An aspartate sits in a loop of our target, just past a pair of leucines, offering a charge right beside a greasy surface. The target is cilia- and flagella-associated protein 43 from Amniota, possibly a single domain of it, and the binder is a nanobody. Every structure and binding outcome you will meet here is a computational estimate, with no measurement behind it.

Here is the target: MATNVPGEVVAFSDRRLKPIIYIYSFPSLTRKIKLKGDILLDYNLLCFSYCGTYLASYSSLPEFELALWNWEANVILCKKSNPGMDVSQMTFNPMNWRQMCLSSPSAVSVWTIERSNQEHHFRISRKMIYILCFTQLCTAGLRQATCTLGVRRVIF

And here is the starting nanobody: DVQLVESGGGSVQAGGSLRLSCAASGRDISLYKVAWFRQAPGKEREFVVAIRVPGSSRSYADSVKGRFTISVDNAKDTVYLQMNSLKPEDTAVYYCAAEIIFLRTGRLLFYWGLGTQVTVSS

A model of the two together, with the target as the first chain:
């Protein structure tokens, strides 16, 4: 479940096979739209961009899929699937929707959403792997995460 | 820590059957999602079947639908894959992958098994 900023909508998924993401207005709870993706079991994470226009979704097993939606247009702008990608938290850069911070027990990564000829693609622009497997340090805003990832310690 | 152990692989003639097991070992754990993948030599790992254990939601790849059946024994934290009407193209290393709930913390963590070989002779 997620809410956009400034909190005008809420997003959640059902628990059926090939689940649907529902977006409702808040607080009226009038259903605005259904998003139907191609994942099989459930969405682990949903997150709105700060501007409210975009939604990120993540499903672990079996697809390991990160997807970016323009939810009002009911379209997936881009997807990335990496078997074994373990995402425990994801956030948009509040100043730039085209950057995201993804964290796992073993790594923090910055992802960039690039556009070419009206097609969008994910690209990993930075990754920091921790040997000690702690990941909660860089889940606040990508500006802070970027500065923290610039720490002088050795990248493992 | 949690380990996933696959068993039940082996060699069989086309048309035969095998039953794979994936057992999760660990203290105070529960299965949340389990999937089987397979990888033939020189090919990418491919999806076979997945289950979300709460709610018992199952989905099969088209290539195995009707021939393979996934089931769960929650008391043993074990998932089974019954493979019937096996074909030579089913020959692969079969990998179990699971998301595990740690009951003390509510955390979900993800694990791969080491794989088990299935060989189907024509």
């Amino acid at each position: 479940m997620a809410t956009n900023v400034p909190g005008e909508v809420v997003a959640f998924s059902d628990r059926r096979l090939k689940p649907i993401i529902y977006i409702y207005s808040f607080p009226s709870l009038t259903r605005k739209i259904k998003l139907k993706g191609d994942i099989l079991l459930d969405y682990n994470l949903l997150c709105f961009s700060y501007c409210g226009t975009y939604l990120a979704s993540y499903s672990s097993l079996p697809e390991f899929e990160l997807a970016l939606w323009n939810w009002e247009a009911n379209v997936i702008l881009c997807k990335k699937s990496n078997p074994g990608m373990d995402v425990s938290q994801m956030t948009f850069n509040p100043m730039n929707w085209r950057q995201m911070c993804l964290s796992s027990p073993s790594a923090v990564s910055v992802w960039t959403i690039e556009r070419s000829n009206q097609e969008h693609h994910f690209r990993i622009s930075r990754k920091m792997i921790y040997i000690l497997c702690f990941t909660q340090l860089c889940t606040a805003g990508l500006r802070q995460a970027t500065c923290t990832l610039g720490v002088r310690r050795v990248i493992f | 820590d949690v380990q996933l152990v696959e068993s039940g692989g082996g060699s069989v003639q086309a048309g035969g059957s095998l039953r794979l097991s994936c057992a999760a070992s660990g203290r105070d754990i529960s299965l949340y999602k389990v999937a089987w993948f397979r990888q033939a030599p020189g090919k990418e790992r491919e999806f076979v079947v997945a289950i979300r254990v709460p709610g018992s939601s199952r989905s099969y790849a088209d290539s195995v639908k009707g021939r393979f059946t996934i089931s769960v024994d929650n008391a043993k934290d074990t998932v089974y894959l019954q493979m019937n009407s096996l074909k030579p193209e089913d020959t692969a290393v079969y990998y179990c992958a699971a998301e595990i709930i740690f009951l003390r913390t509510g955390r979900l963590l993800f694990y791969w098994g080491l794989g088990t070989q299935v060989t189907v002779s024509s």

We number straight along each chain, without an antibody scheme. That aspartate is target Asp42. The binder's Lys33 forms a salt bridge with it and hydrogen bonds to target Asn44, Ser60 and the Leu61 backbone. Nearby, binder Phe37, Phe47 and Ala50 cover a hydrophobic patch made of target Leu40, Leu41, Leu61 and Pro62. Each variant carries swaps in the binder and is compared with the baseline, our best design so far.

We begin with p.Arg58Ala/p.Leu109His, and the modelled interaction gets stronger. Position 58, in CDR2, only grazes target Leu17 with either side chain. In CDR3, the leucine hardly reaches target Pro105, whereas the histidine rests against it. That ring-to-ring contact may be the gain, though we cannot separate the swaps. Both go into the baseline.

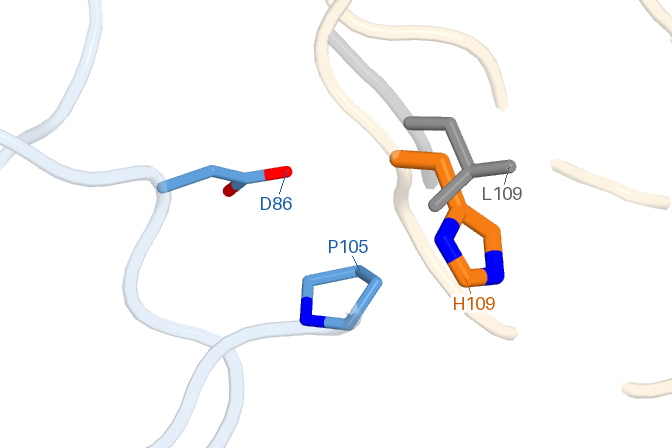
Here is p.Leu109His with target Asp86 and Pro105, the old side chain in gray, the new in orange and the target's residues in blue. Dashes in these pictures mark polar contacts in a single prediction; a bond that most other predictions lack is treated as absent in the text.

The variant p.Tyr32Pro/p.Ser59Thr is predicted to bind worse. Tyr32, in CDR1, lies against target Asp42 and hydrogen bonds to it; proline has no donor and makes no lasting contact. In CDR2, threonine meets target Leu40 just as serine does. The lost tyrosine contact is the more visible suspect, and we keep neither swap.

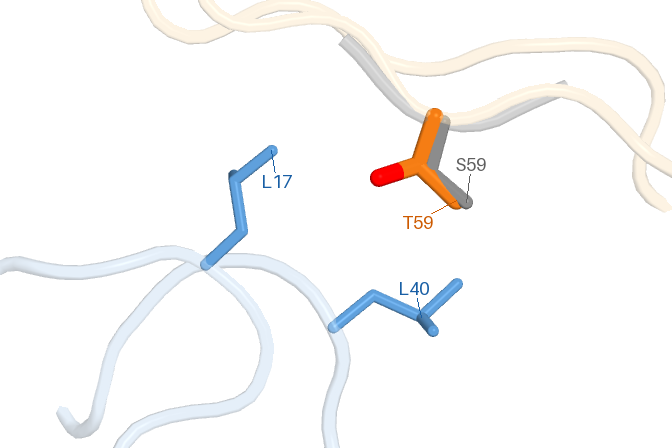
The swap p.Ser59Thr is shown beside target Leu17 and Leu40.

Now take p.Phe110Val, which is expected to enhance affinity. This CDR3 position gives up target Leu61 but stays against Phe64 and Asp86, and its backbone now hydrogen bonds to Asp86. Binder His109 gains a bond to the same aspartate. Perhaps the smaller side chain lets the loop settle closer. Valine joins the baseline.

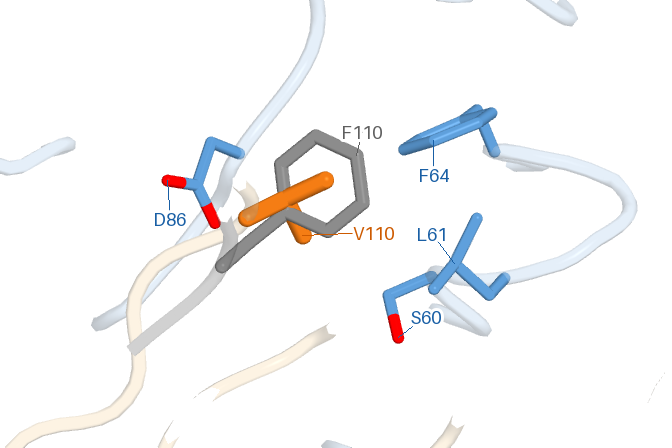
Target Ser60, Leu61, Phe64 and Asp86 surround p.Phe110Val.

With p.Ile51Tyr, the modelled interaction gets much weaker. The CDR2 isoleucine only brushes target Leu41, and tyrosine finds no steady partner. Elsewhere, despite some new contacts, binder Tyr32 loses its hydrogen bond to target Asp42, and binder Lys33 its bond to the target's Leu61 backbone. The bulky ring may disturb how the loops are supported, and isoleucine stays.

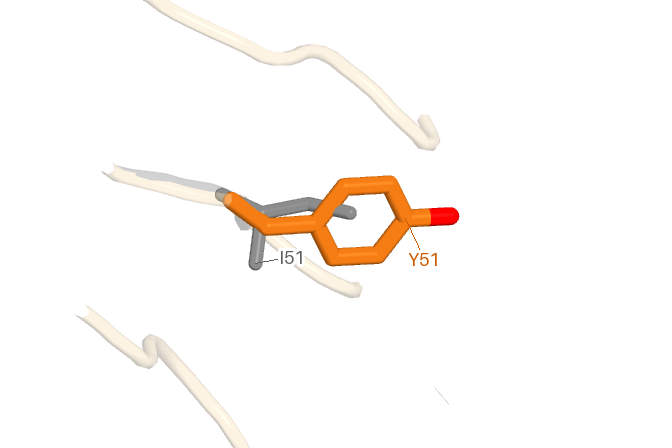
For p.Ile51Tyr, the old binder is laid onto the new pose, with no target residue near enough to draw.

Next, p.Ala50Leu/p.Leu108His is predicted to be severely damaging. Ala50, in CDR2, fits against target Leu41 and Pro62. Leucine also reaches Leu61, but binder Arg52 loses contacts with target Leu41 and Asp42. His108, in CDR3, merely skims the surface. Crowding at position 50 is a plausible reading, and we set the pair aside.

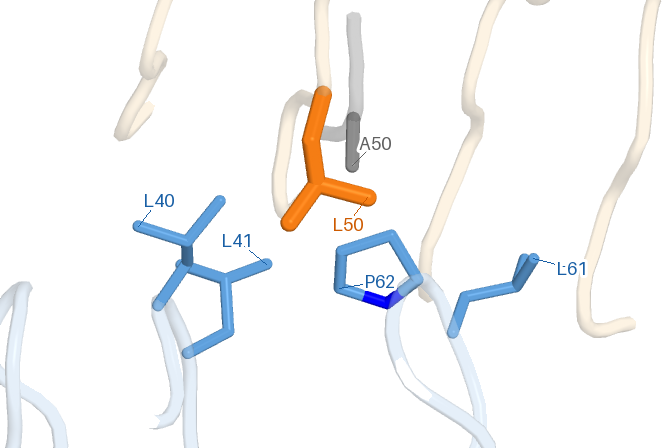
We see p.Ala50Leu among target Leu40, Leu41, Leu61 and Pro62.

The pair p.Ala98Phe/p.Leu108Tyr is predicted to weaken binding. Both lie in CDR3: position 98 stays at the fringe of target Leu61, while Tyr108 makes fuller contact with target Asn44. Yet hydrogen bonds from binder Tyr32 and Lys33 to target Asp42, Ser60 and Leu61 disappear. The new packing apparently fails to repay that loss, and the baseline stands.

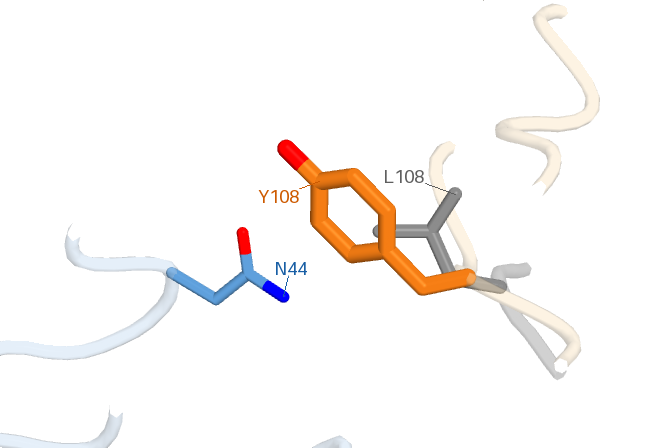
This view shows p.Leu108Tyr with target Asn44.

What about p.Tyr32Arg/p.Glu99Arg? It is predicted to be tolerated, with binding about unchanged. Glu99, in CDR3, hydrogen bonds to target Asn44 and Ser60 but sits near the like charge of Asp86. Arginine turns that repulsion into a salt bridge and keeps a bond to Ser60. Meanwhile, position 32 lets go of target Asp42, and binder His109 loses its bond to target Asp86. Gains and losses may cancel, and we adopt neither swap.

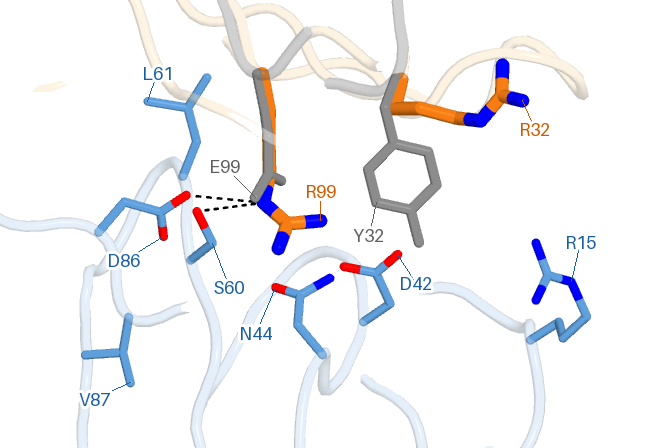
Both p.Tyr32Arg and p.Glu99Arg appear with target residues including Asp42, Asn44, Ser60 and Asp86.

For p.Ala50Ile/p.Ser59Arg, we expect reduced affinity. Isoleucine adds contact with target Leu61, while arginine stays on Leu40 but brings a positive charge near target Lys18. Binder Lys33 also loses its bond to target Asn44. Bulk, repulsion or both could be responsible, and the baseline holds.

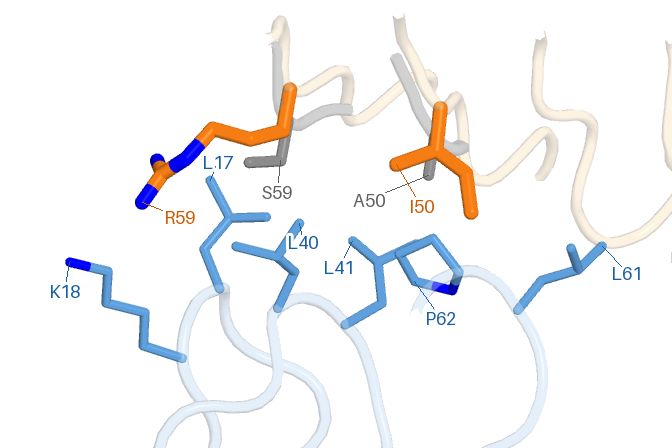
Target Leu17, Lys18, Leu40, Leu41, Leu61 and Pro62 frame p.Ala50Ile/p.Ser59Arg.

The single swap p.Val110Asp is predicted to weaken binding greatly. Aspartate keeps the contact with target Phe64 and the backbone bond to Asp86, and even adds a hydrogen bond to target Ser60. But it places a carboxylate beside that of Asp86. Repulsion, together with the cost of stripping water from a charge, probably outweighs the new bond. We keep valine.

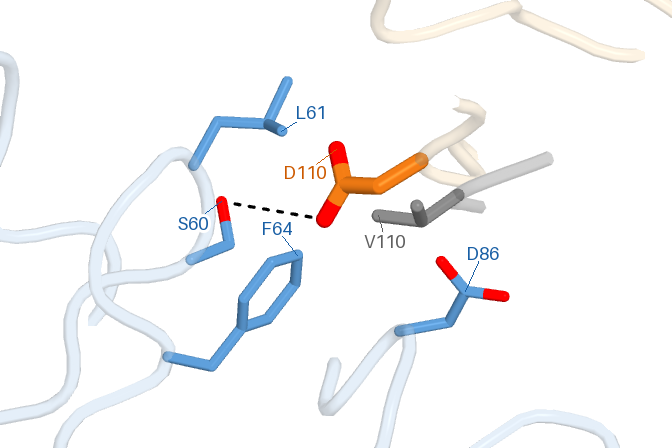
Here p.Val110Asp is drawn with target Ser60, Leu61, Phe64 and Asp86.

With p.Ala50Val/p.Ser59Lys, the modelled interaction gets weaker. The direct partners are unchanged: target Leu41 and Pro62 for position 50, and Leu40 for position 59. However, binder Phe47 comes off target Leu40, and binder Lys33 again loses its bond to target Asn44. The larger side chains may nudge their neighbours out of place, and we leave them behind.

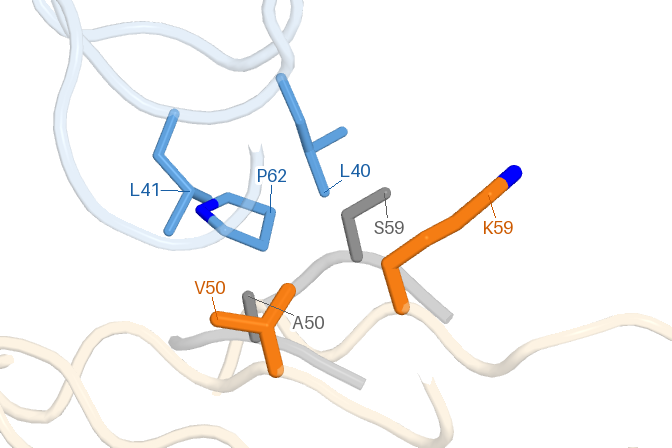
The pair p.Ala50Val/p.Ser59Lys is shown against target Leu40, Leu41 and Pro62.

The variant p.Lys33Ile/p.His109Ser is predicted to bind far worse. Isoleucine preserves the lysine's packing against target Leu41 and Leu61, but a hydrocarbon cannot supply its salt bridge or hydrogen bonds. Ser109 still bonds to target Asp86 while giving up packing there and on Pro105. The lysine's polar network looks like the larger loss, although this pair cannot prove it. Neither swap is kept.

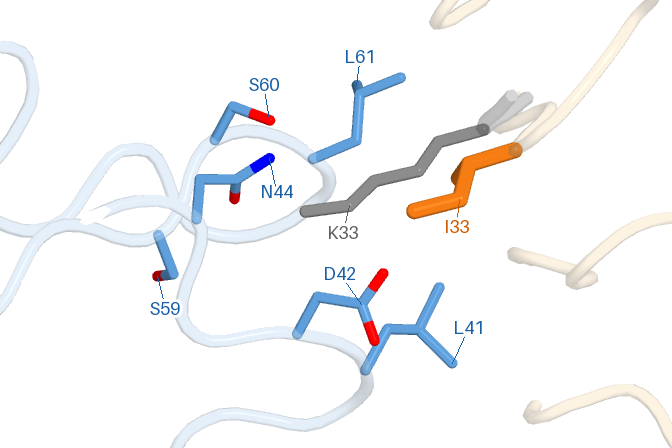
Around p.Lys33Ile are target Leu41, Asp42, Asn44, Ser59, Ser60 and Leu61.

We turn to p.Leu108Phe/p.Val110Trp, which is predicted to be damaging. Position 108 exchanges a faint contact with target Asn44 for another with Asp86. Tryptophan still lies against target Phe64 but loses the valine's packing and backbone bond at Asp86. Although binder Arg107 now reaches target Pro105, binder Phe37 leaves target Leu61, and binder Arg52 no longer leans on target Arg15 and Asp42. The added bulk may keep CDR3 from settling close, and the baseline is unchanged.

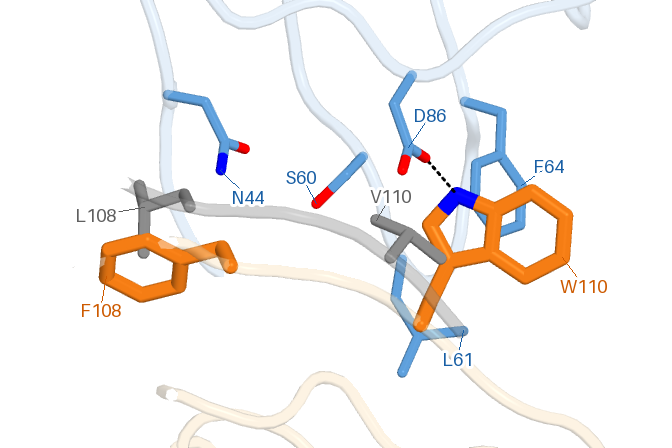
This view places p.Leu108Phe/p.Val110Trp among target Asn44, Ser60, Leu61, Phe64 and Asp86.

Consider p.Ile51Thr/p.Ser59Arg, which is expected to reduce affinity sharply. The local contacts explain little, since position 51 still grazes target Leu41 and position 59 still meets Leu40. Farther off, binder Tyr32 and Lys33 lose the same hydrogen bonds as they do with tyrosine at 51. That suggests a structural role for binder Ile51, though the arginine may contribute. We stay with the baseline.

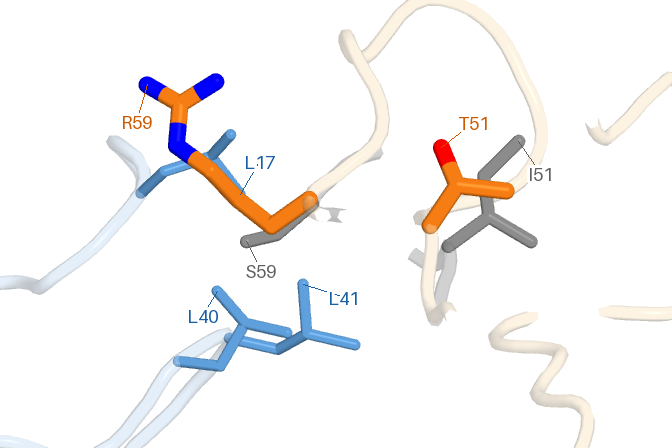
We see p.Ile51Thr/p.Ser59Arg with target Leu17, Leu40 and Leu41.

Then comes p.Val34Ile, predicted to be highly damaging. Either side chain at this CDR1 position scarcely reaches target Leu61. But those same bonds from binder Tyr32 and Lys33 vanish, and binder Phe37 leaves target Leu61. A single extra carbon may be enough to shift the neighbouring lysine, and valine remains.

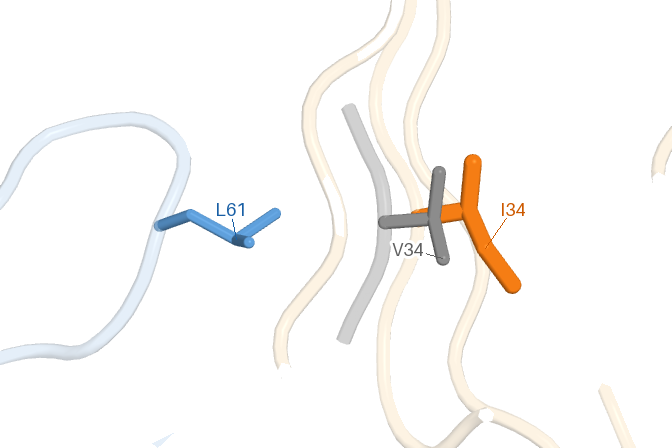
The swap p.Val34Ile appears next to target Leu61.

Under p.Arg52Glu, the modelled interaction becomes far weaker. This CDR2 arginine hydrogen bonds to the backbones of target Arg15 and Leu41 and leans on Asp42, though it sits near Arg15's positive charge. Glutamate makes only glancing contacts, the whole pose shifts, and binder Lys33 trades its bonds to target Asn44 and Ser60 for backbone partners. An acid is probably unwelcome so near target Asp42, and we discard it.

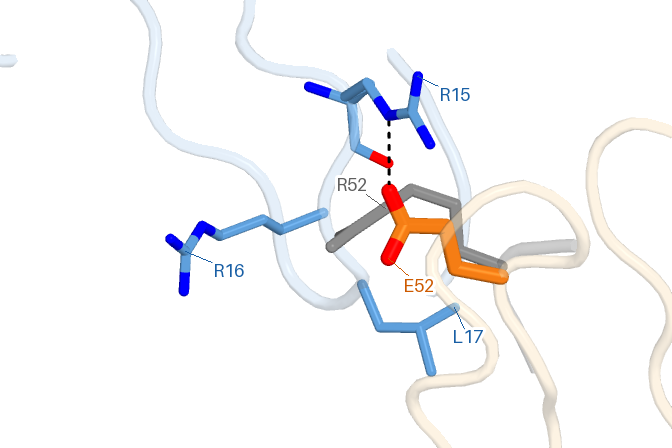
With the old binder laid onto the new pose, p.Arg52Glu is shown near target Arg15, Arg16 and Leu17.

The variant p.Arg52Gln/p.Ser57Leu is predicted to strengthen binding. Glutamine rests on target Asp42 and hydrogen bonds to its backbone, with no charge to oppose target Arg15. Also in CDR2, leucine extends the contact with target Leu17 to Arg16, and binder Lys33 gains a bond to the target's Ser59. Charge relief and added packing could each help, and both swaps enter the baseline.

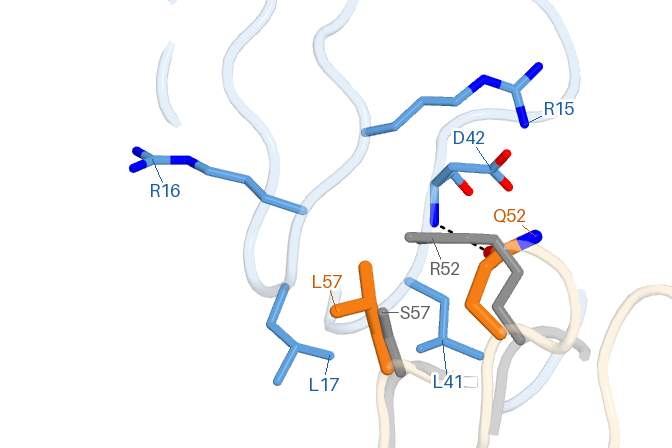
Target Arg15, Arg16, Leu17, Leu41 and Asp42 accompany p.Arg52Gln/p.Ser57Leu.

With p.His109Ser/p.Val110Phe, the nanobody is predicted to bind worse. Serine hardly reaches target Pro105, where histidine packs. Phenylalanine touches target Leu61, Phe64 and Gly84 but forfeits the backbone bond to Asp86, and binder Trp112 comes off target Phe64. This fits the idea that a large ring at 110 holds the loop away, though the serine may share the cost. We keep neither.

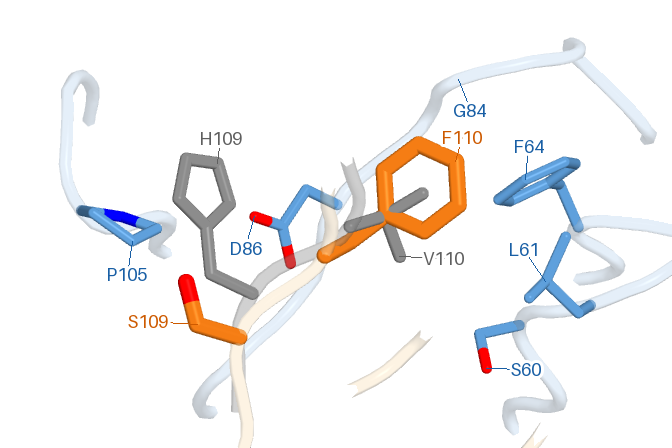
Here p.His109Ser/p.Val110Phe is drawn with target Leu61, Phe64, Gly84, Asp86 and Pro105.

Our best design therefore carries p.Arg52Gln/p.Ser57Leu/p.Arg58Ala/p.Leu109His/p.Phe110Val. It is predicted to bind far better than the start, with a confidently modelled interface.

Its sequence is: DVQLVESGGGSVQAGGSLRLSCAASGRDISLYKVAWFRQAPGKEREFVVAIQVPGSLASYADSVKGRFTISVDNAKDTVYLQMNSLKPEDTAVYYCAAEIIFLRTGRLHVYWGLGTQVTVSS

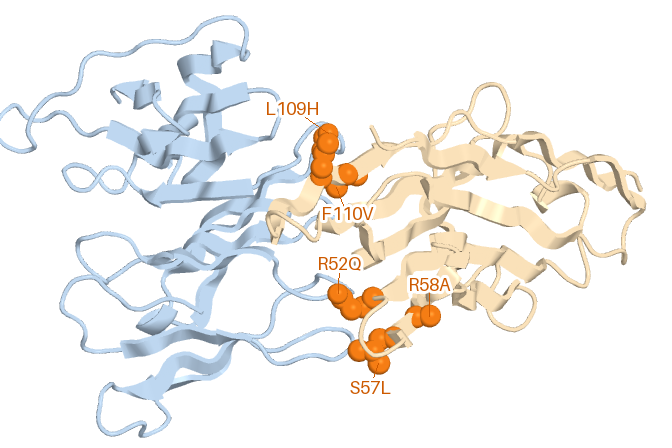
The whole final complex shows the target in pale blue and the binder in pale orange, with side chains that differ from the start as orange spheres.

So what does this target want? At the centre, the predictions favor a lysine at binder position 33, pairing with target Asp42 and bonding to the polar groups around it. Binder Tyr32 and Glu99 support that network, although replacing both with arginine is tolerated in the model. Framework aromatics at binder positions 37, 47 and 112 cover the target's hydrophobic surface. In CDR2, the favored combination is a neutral, polar glutamine at 52 with a leucine at 57 against target Arg16 and Leu17. In CDR3, it is a histidine at 109 against target Pro105 and a compact, uncharged valine at 110, whose backbone can reach target Asp86.

The predictions argue against acids at binder positions 52 and 110, and against disturbing binder Val34 or Ile51, however little they touch the target. Larger residues at 50 and 59, and rings at 108, also fare poorly, though only ever in paired swaps. Above all, the predictions favor adding contact around the edge while leaving the hydrogen bonds of binder Lys33 intact.